Client: My target is a bacterial DUF2891 domain-containing protein. What is its binding site like?

Consultant: It is a mostly helical surface, rich in alanine and proline, with a few charged side chains. All structures and outcomes discussed here are computed, not measured.

Client: The target sequence is: MPAVAESPQNDRRNAAMTPAPTLTPDIAARFAAVALGHVGREYPNKPGHVLAGPADARTPAALHPAFHGSYDWHSCVHGTWLLARVLRLFPDGPQAPAIRARLDAQLTPATVAGECAYFAAPTARGFERPYGWGWLLKLADALAALPERRWSEALAPLAAVIVRRFAEFLPVASYPVRVGTHFNTAFALRLAADYAEGAGDAGLTTLLHDTAVGWYGEDADCPAWGEPGGDDFLSSALIEAECMRRLLPPARFAPWFDRFLPGLAASRPATLFRPAGVTDRSDGKIAHLDGLNLSRAWCFCALAASLGPDDPRRPPLRAAAESHLAAGLPHVTGDYMGEHWLATFALLALEAGAETGARNVALGEAQDGGK

The starting 75-residue minibinder is: GKSPAEERKEFIRRWFEEVIERFEELVADMRENGYEAHAEALEEQLEKAKKYKAVLLETSDEDAQDAYDAYQASL

Backbone model:
Amino acid sequence: MPAVAESPQNDRRNAAMTPAPTLTPDIAARFAAVALGHVGREYPNKPGHVLAGPADARTPAALHPAFHGSYDWHSCVHGTWLLARVLRLFPDGPQAPAIRARLDAQLTPATVAGECAYFAAPTARGFERPYGWGWLLKLADALAALPERRWSEALAPLAAVIVRRFAEFLPVASYPVRVGTHFNTAFALRLAADYAEGAGDAGLTTLLHDTAVGWYGEDADCPAWGEPGGDDFLSSALIEAECMRRLLPPARFAPWFDRFLPGLAASRPATLFRPAGVTDRSDGKIAHLDGLNLSRAWCFCALAASLGPDDPRRPPLRAAAESHLAAGLPHVTGDYMGEHWLATFALLALEAGAETGARNVALGEAQDGGK
Amino acid sequence: GKSPAEERKEFIRRWFEEVIERFEELVADMRENGYEAHAEALEEQLEKAKKYKAVLLETSDEDAQDAYDAYQASL
Repeated sequence: MPAVAESPQNDRRNAAMTPAPTLTPDIAARFAAVALGHVGREYPNKPGHVLAGPADARTPAALHPAFHGSYDWHSCVHGTWLLARVLRLFPDGPQAPAIRARLDAQLTPATVAGECAYFAAPTARGFERPYGWGWLLKLADALAALPERRWSEALAPLAAVIVRRFAEFLPVASYPVRVGTHFNTAFALRLAADYAEGAGDAGLTTLLHDTAVGWYGEDADCPAWGEPGGDDFLSSALIEAECMRRLLPPARFAPWFDRFLPGLAASRPATLFRPAGVTDRSDGKIAHLDGLNLSRAWCFCALAASLGPDDPRRPPLRAAAESHLAAGLPHVTGDYMGEHWLATFALLALEAGAETGARNVALGEAQDGGK
Repeated sequence: GKSPAEERKEFIRRWFEEVIERFEELVADMRENGYEAHAEALEEQLEKAKKYKAVLLETSDEDAQDAYDAYQASL
């Protein structure tokens, strides 16, 4: 404690005492304006479409009537989630009319039926697995929270398709994918959990829980010293912890978390607590590291909020959340390769910082009614 | 065994069968849950898939890709 107690700790304690940035109406309006500029913008586009023949080389809008903007399908989905979330939080905000108009144009029975048709194709079995699947359910949950029912009702058949995809895939997926990119399985389960709770889908809740326990339940001493990977926009360690926090009862999570990341009170490993450096924001993969800083901030906030007020892990987690947010937040706009997706992760981080506690999935309460 | 053309036609036939089955299941689920407008939109695609499967069945093994391509062009 000498280095902490005498003078460098004053600077660190002052930073730890500084309130985490909060989601203000002005910040939310800026994020919404960014997403509005991208979710309807068809090009540039990186389709994930598997061609079964030359006539199958169709435009993004022909393939994906609802989600053809914002460079790729999953970015369009989670950009739409950002719009729905901002509308929920600020229904009279300056962007609210534009958001409503965008959702009306984008989410109709016809456009969503076209997406369902796309997913039915035999070559689309793995389309957007699992990242886009998680985001689609997160979007469905956000739309269901709006007083306007027409958008959640329009999306519901596609959400049902995605739930079936999880139900078919998870039981045969023997191993998790632990990379800090789109294939990360913990992130997908974490997002799906919000939908499962909001919809009262006890079957999905049980599936997510049992899958997470099977994959992660015996994990200990996570080798987080190896982060970041150069292409990471998720912390594999932190998103696994956040997934388990969301899916396990608190009494089961606490001893698991103690074993999984045992050095957090001492800010170890150091690489987990140090924001990633970003050298070229015009490169789509290097720009992922701005997203890593934001998604880590989200996880740090959620994990810290789950701890008791006197837990010695809480101050270093909150300080790490603030430092990572400060590193990532200025870069949400200014370059297309980040601009079409970073605001979503900034919103996640800012919203988590504003909340007093993170929700846990409660097995057997509202979700067990249908079993 | 089967020639490459024969194998390709068989693959395309199974492709149409699977799509038709999935569309029928989706349409039924949509109607059961009151999503009539979605069901109507998807039925238009279902009828196209059935039409072009019928074309496939009348097409030589060597030309089977033409039926698939015509279906995709109709979307």

Each variant is compared with the template, the best design so far. Does H38I damage the interface?

Consultant: Yes, predicted binding suffers badly. Binder His38, in helix 2, rests against target Pro109, Val112, Ala154 and Pro157, and hydrogen-bonds to the Ala154 backbone. Isoleucine cannot make that bond, and the variant has no reliable placement.

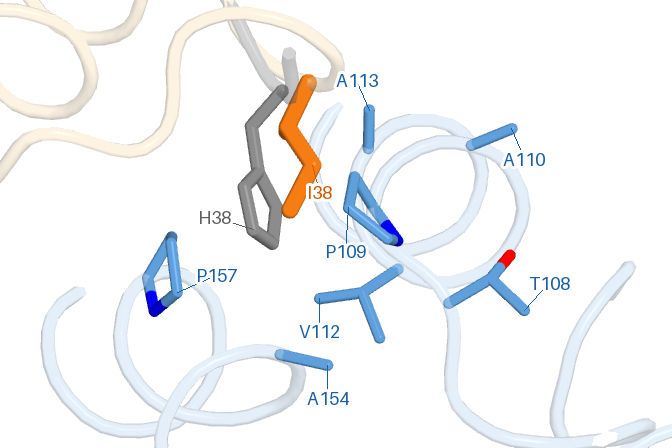
H38I near target Pro109, Val112, Ala154 and Pro157, with the old side chain gray, the new one orange and target residues blue. The close-ups each come from a single predicted structure, whose polar contacts are dashed; a bond that most other predictions lack is treated as absent in the text.

Client: True or false: with H38W, the binder no longer binds as well as the template.

Consultant: True, it is predicted to bind far less well. No convincing complex emerges. Tryptophan has a ring NH, but may be too bulky to put it where histidine does.

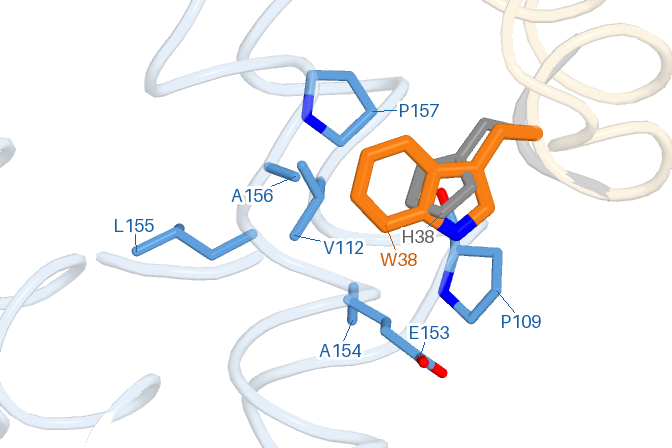
H38W beside target Pro109, Ala154 and Pro157.

Client: Briefly, what is the expected effect of H38K?

Consultant: It is expected to diminish binding greatly. The binder's position becomes uncertain. Lysine can donate hydrogen bonds, but its flexible, charged chain probably suits this largely nonpolar niche poorly.

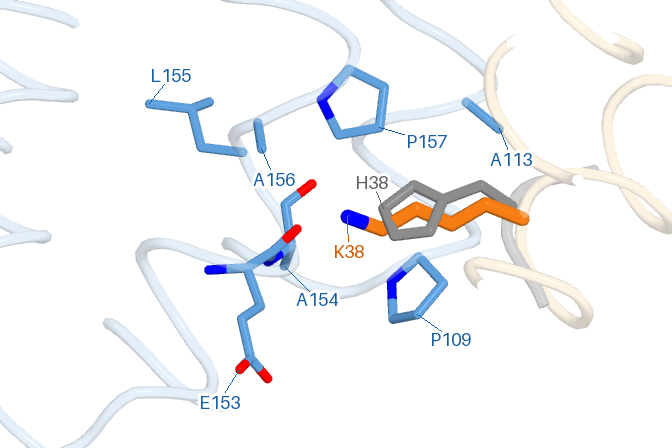
H38K beside target Pro109, Glu153 and Ala154.

Client: True or false: the H38F variant binds less tightly than the template.

Consultant: True, much less tightly in the prediction. Phenylalanine keeps a flat ring without the hydrogen-bond donor, and the lack of a dependable pose suggests a ring alone is insufficient.

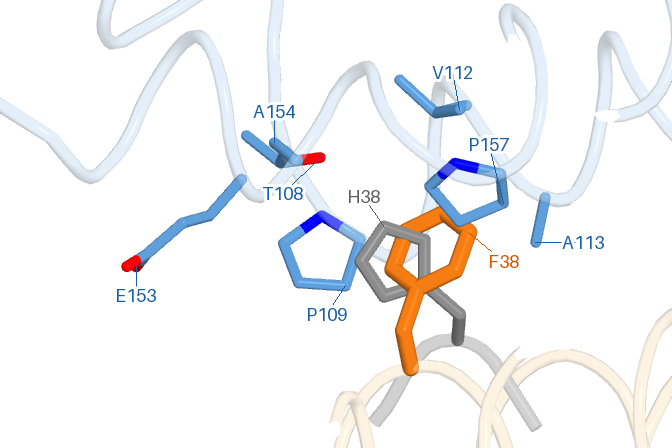
H38F among target Pro109, Val112 and Pro157.

Client: Does H38L harm the interface?

Consultant: Yes, modelled binding suffers severely. Leucine could in principle cover nonpolar surface, yet the variant finds no clear placement. I infer that histidine's shape and its bond to the target backbone matter together.

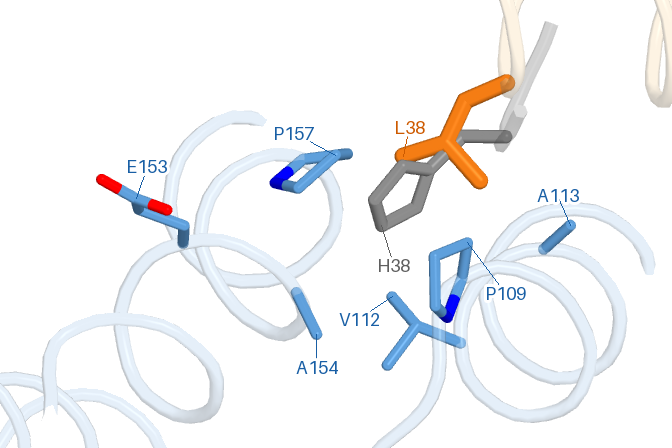
H38L near target Val112, Ala154 and Pro157.

Client: True or false: with A37R and L42Y, binding falls short of the template's.

Consultant: True, it is predicted to fall far short. In the template's helix 2, Ala37 lies against target Pro109 and Leu42 against target Ala117. Larger side chains may crowd these close contacts, but there is no trustworthy pose to inspect, and neither edit can be blamed alone.

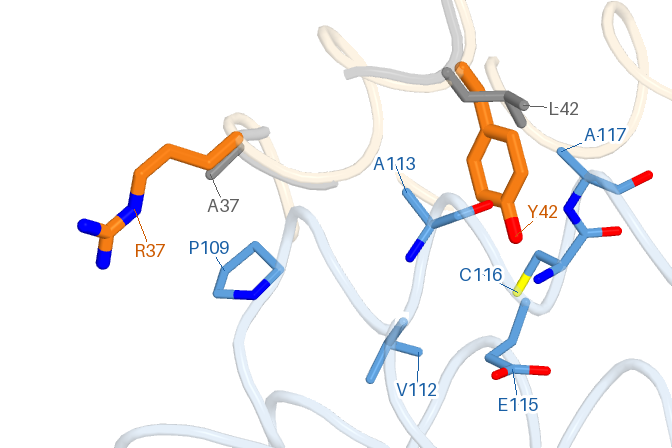
A37R and L42Y with target Pro109, Ala113 and Ala117.

Client: What should I expect from M30R with H38F?

Consultant: Expect sharply diminished binding. Binder Met30, in helix 1, normally covers target Cys116 and Pro157, while this variant cannot be placed with confidence. Charge there seems unsuitable, but H38F already does badly alone, so arginine's share is unknown.

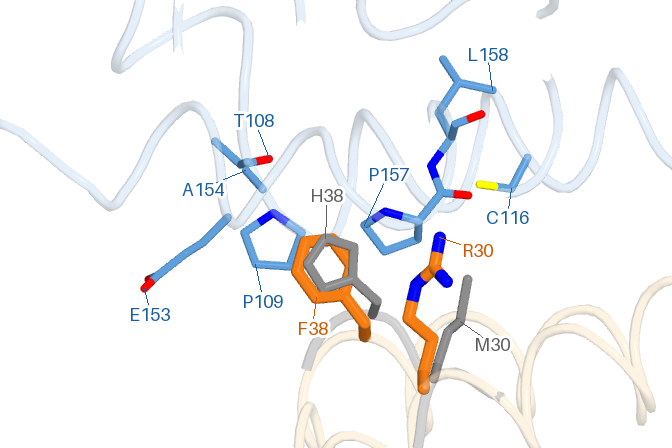
M30R and H38F with target Cys116, Ala154 and Pro157.

Client: True or false: the variant with R22E and Q45V binds less tightly.

Consultant: False, it is predicted to bind more tightly, and becomes the template. Binder Arg22, in helix 1, contacts target Ala120 and bonds to its backbone, but sits near the likewise positive target Arg165. Glutamate plausibly relieves that repulsion, though it makes no lasting contact here. In helix 2, binder Gln45 grazes target Gly114 and Ala117, whereas valine holds no steady contact. Binder Val19 also leaves target Pro122. The two edits' effects cannot be separated.

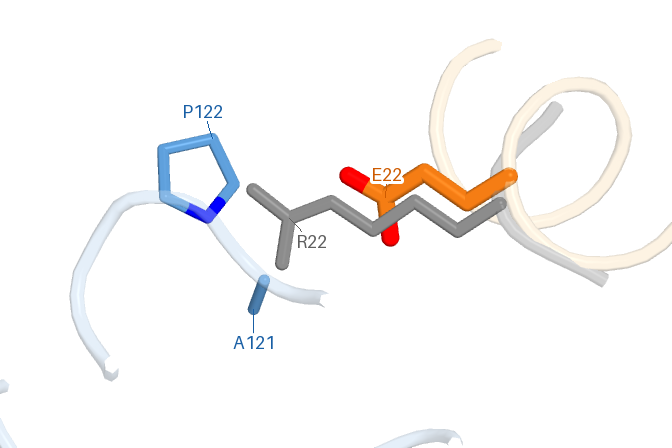
R22E with target Ala121 and Pro122.

Client: Do M30F and A37I together damage the interface?

Consultant: Yes, predicted binding suffers greatly. The template's Met30 meets target Cys116 and its Ala37 meets target Pro109, but the variant has no settled pose. Both replacements are nonpolar, so a rigid ring, a branched chain or both may simply fit poorly.

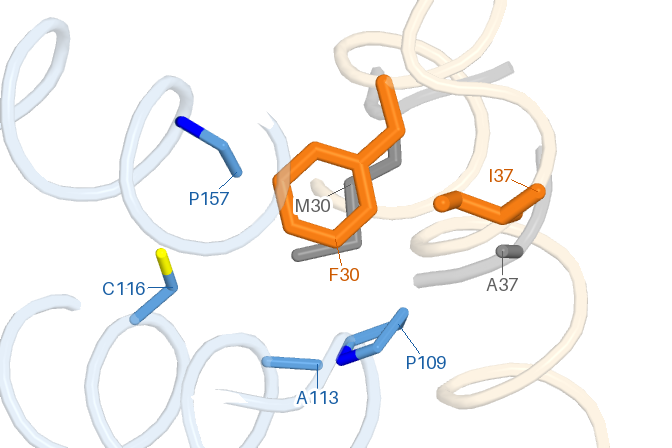
M30F and A37I with target Pro109, Cys116 and Pro157.

Client: True or false: with F11Y, the binder no longer matches the template.

Consultant: False, computed binding improves, and the edit is kept. Binder Phe11 has no regular target contact, while tyrosine just brushes target Thr123, and binder Val19 regains target Pro122. The hydroxyl may suit this polar loop residue, though so light a touch hardly explains the gain.

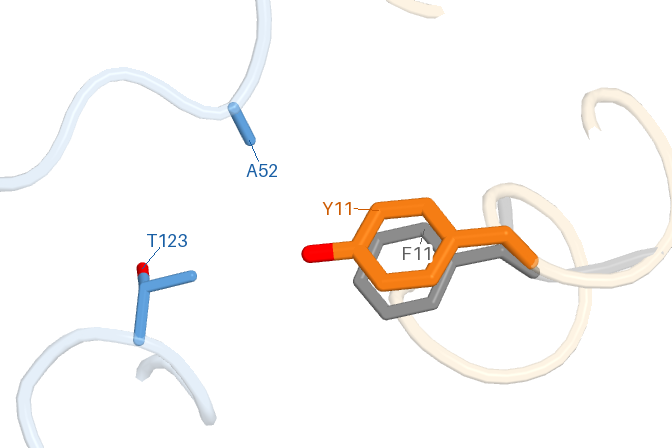
F11Y with target Ala52 and Thr123.

Client: For my report, what is the expected effect of F23M?

Consultant: It is expected to enhance binding, so it joins the template. Binder Phe23, in helix 1, presses on target Ala117 and Ala120, which methionine only skims. Elsewhere, binder Trp15 gains a hydrogen bond to target Thr123, and binder Leu26 and Val45 reach target Val161 and Ala117, respectively, although binder Val19 loses target Pro122. A slimmer, flexible side chain may let its neighbors settle closer.

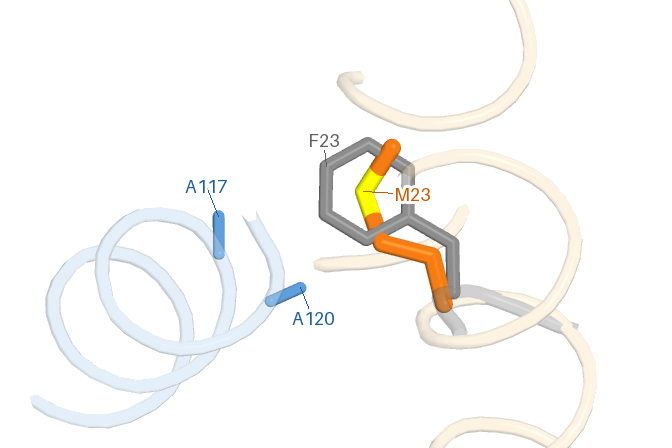
F23M with target Ala117 and Ala120.

Client: True or false: the L75D variant binds less tightly than the template.

Consultant: True, predicted binding is weaker, so leucine stays. The binder's terminal Leu75 leans on target Arg58. Aspartate might seem a natural partner for arginine, but forms no stable contact. Binder Tyr68 also loses its packing against target Asp56, and binder Gln72 loses its contact with target Ala55 and its hydrogen bond to Asp56. Leucine may therefore steady the end of helix 3.

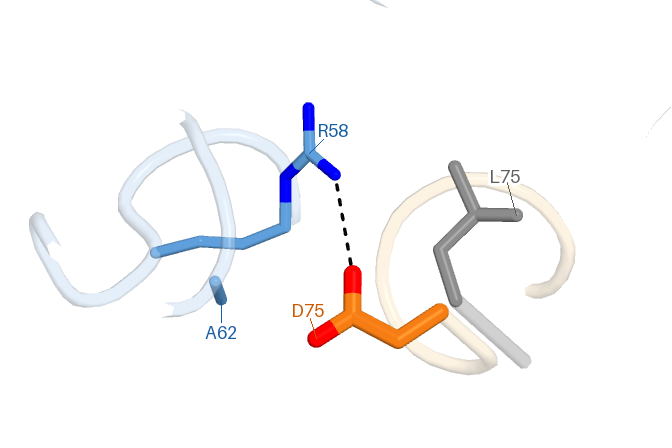
L75D with target Arg58 and Ala62.

Client: Does A37G damage the interface?

Consultant: No, predicted binding roughly holds, and the template is unchanged. Binder Ala37 sits against target Pro109, which glycine scarcely reaches, so the methyl group apparently adds little.

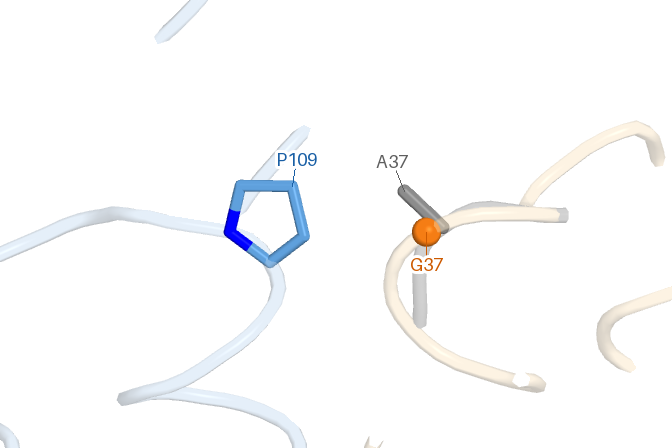
A37G with target Pro109.

Client: Which design is best overall?

Consultant: The one carrying F11Y, R22E, F23M and Q45V. It is predicted to bind far better than the start, with a confidently modelled interface.

Its sequence is: GKSPAEERKEYIRRWFEEVIEEMEELVADMRENGYEAHAEALEEVLEKAKKYKAVLLETSDEDAQDAYDAYQASL

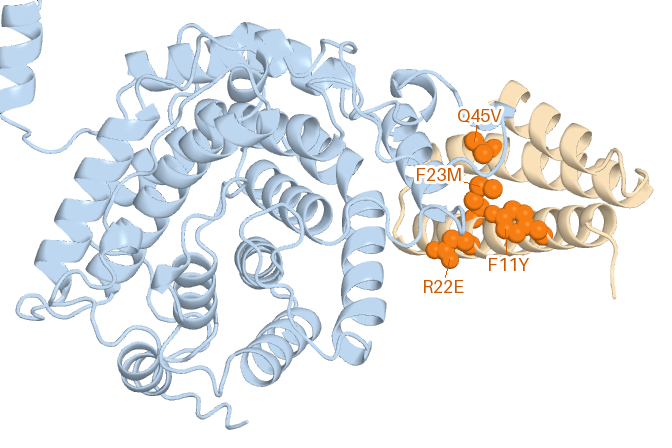
The whole final complex, with the target pale blue, the binder pale orange and the side chains changed by F11Y, R22E, F23M and Q45V as orange spheres.

Client: What does this target want from a binder?

Consultant: The predictions favor close, mostly nonpolar packing over its alanines and prolines, with a few well-placed polar groups. Binder position 38 favors histidine, which combines packing with a bond to the target Ala154 backbone. Around it, binder Leu26, Met30, Tyr35, Leu42 and Val45 cover the helical surface, while binder Trp15 lies over target Ala121 and Pro122.

They also favor tyrosine at binder position 11, flexible methionine at 23 and a small residue at 37. Binder Glu22 forms salt bridges with target Arg164 and Arg165 in the final model, although that edit is never tested alone. At the binder's far end, Tyr68 and Gln72 hydrogen-bond to target Asp56, and Leu75 rests on target Arg58.

The predictions argue against replacing binder His38 or putting aspartate at 75. More tentatively, since the evidence comes from paired edits, they discourage added bulk at binder positions 30, 37 and 42, and positive charge at 22.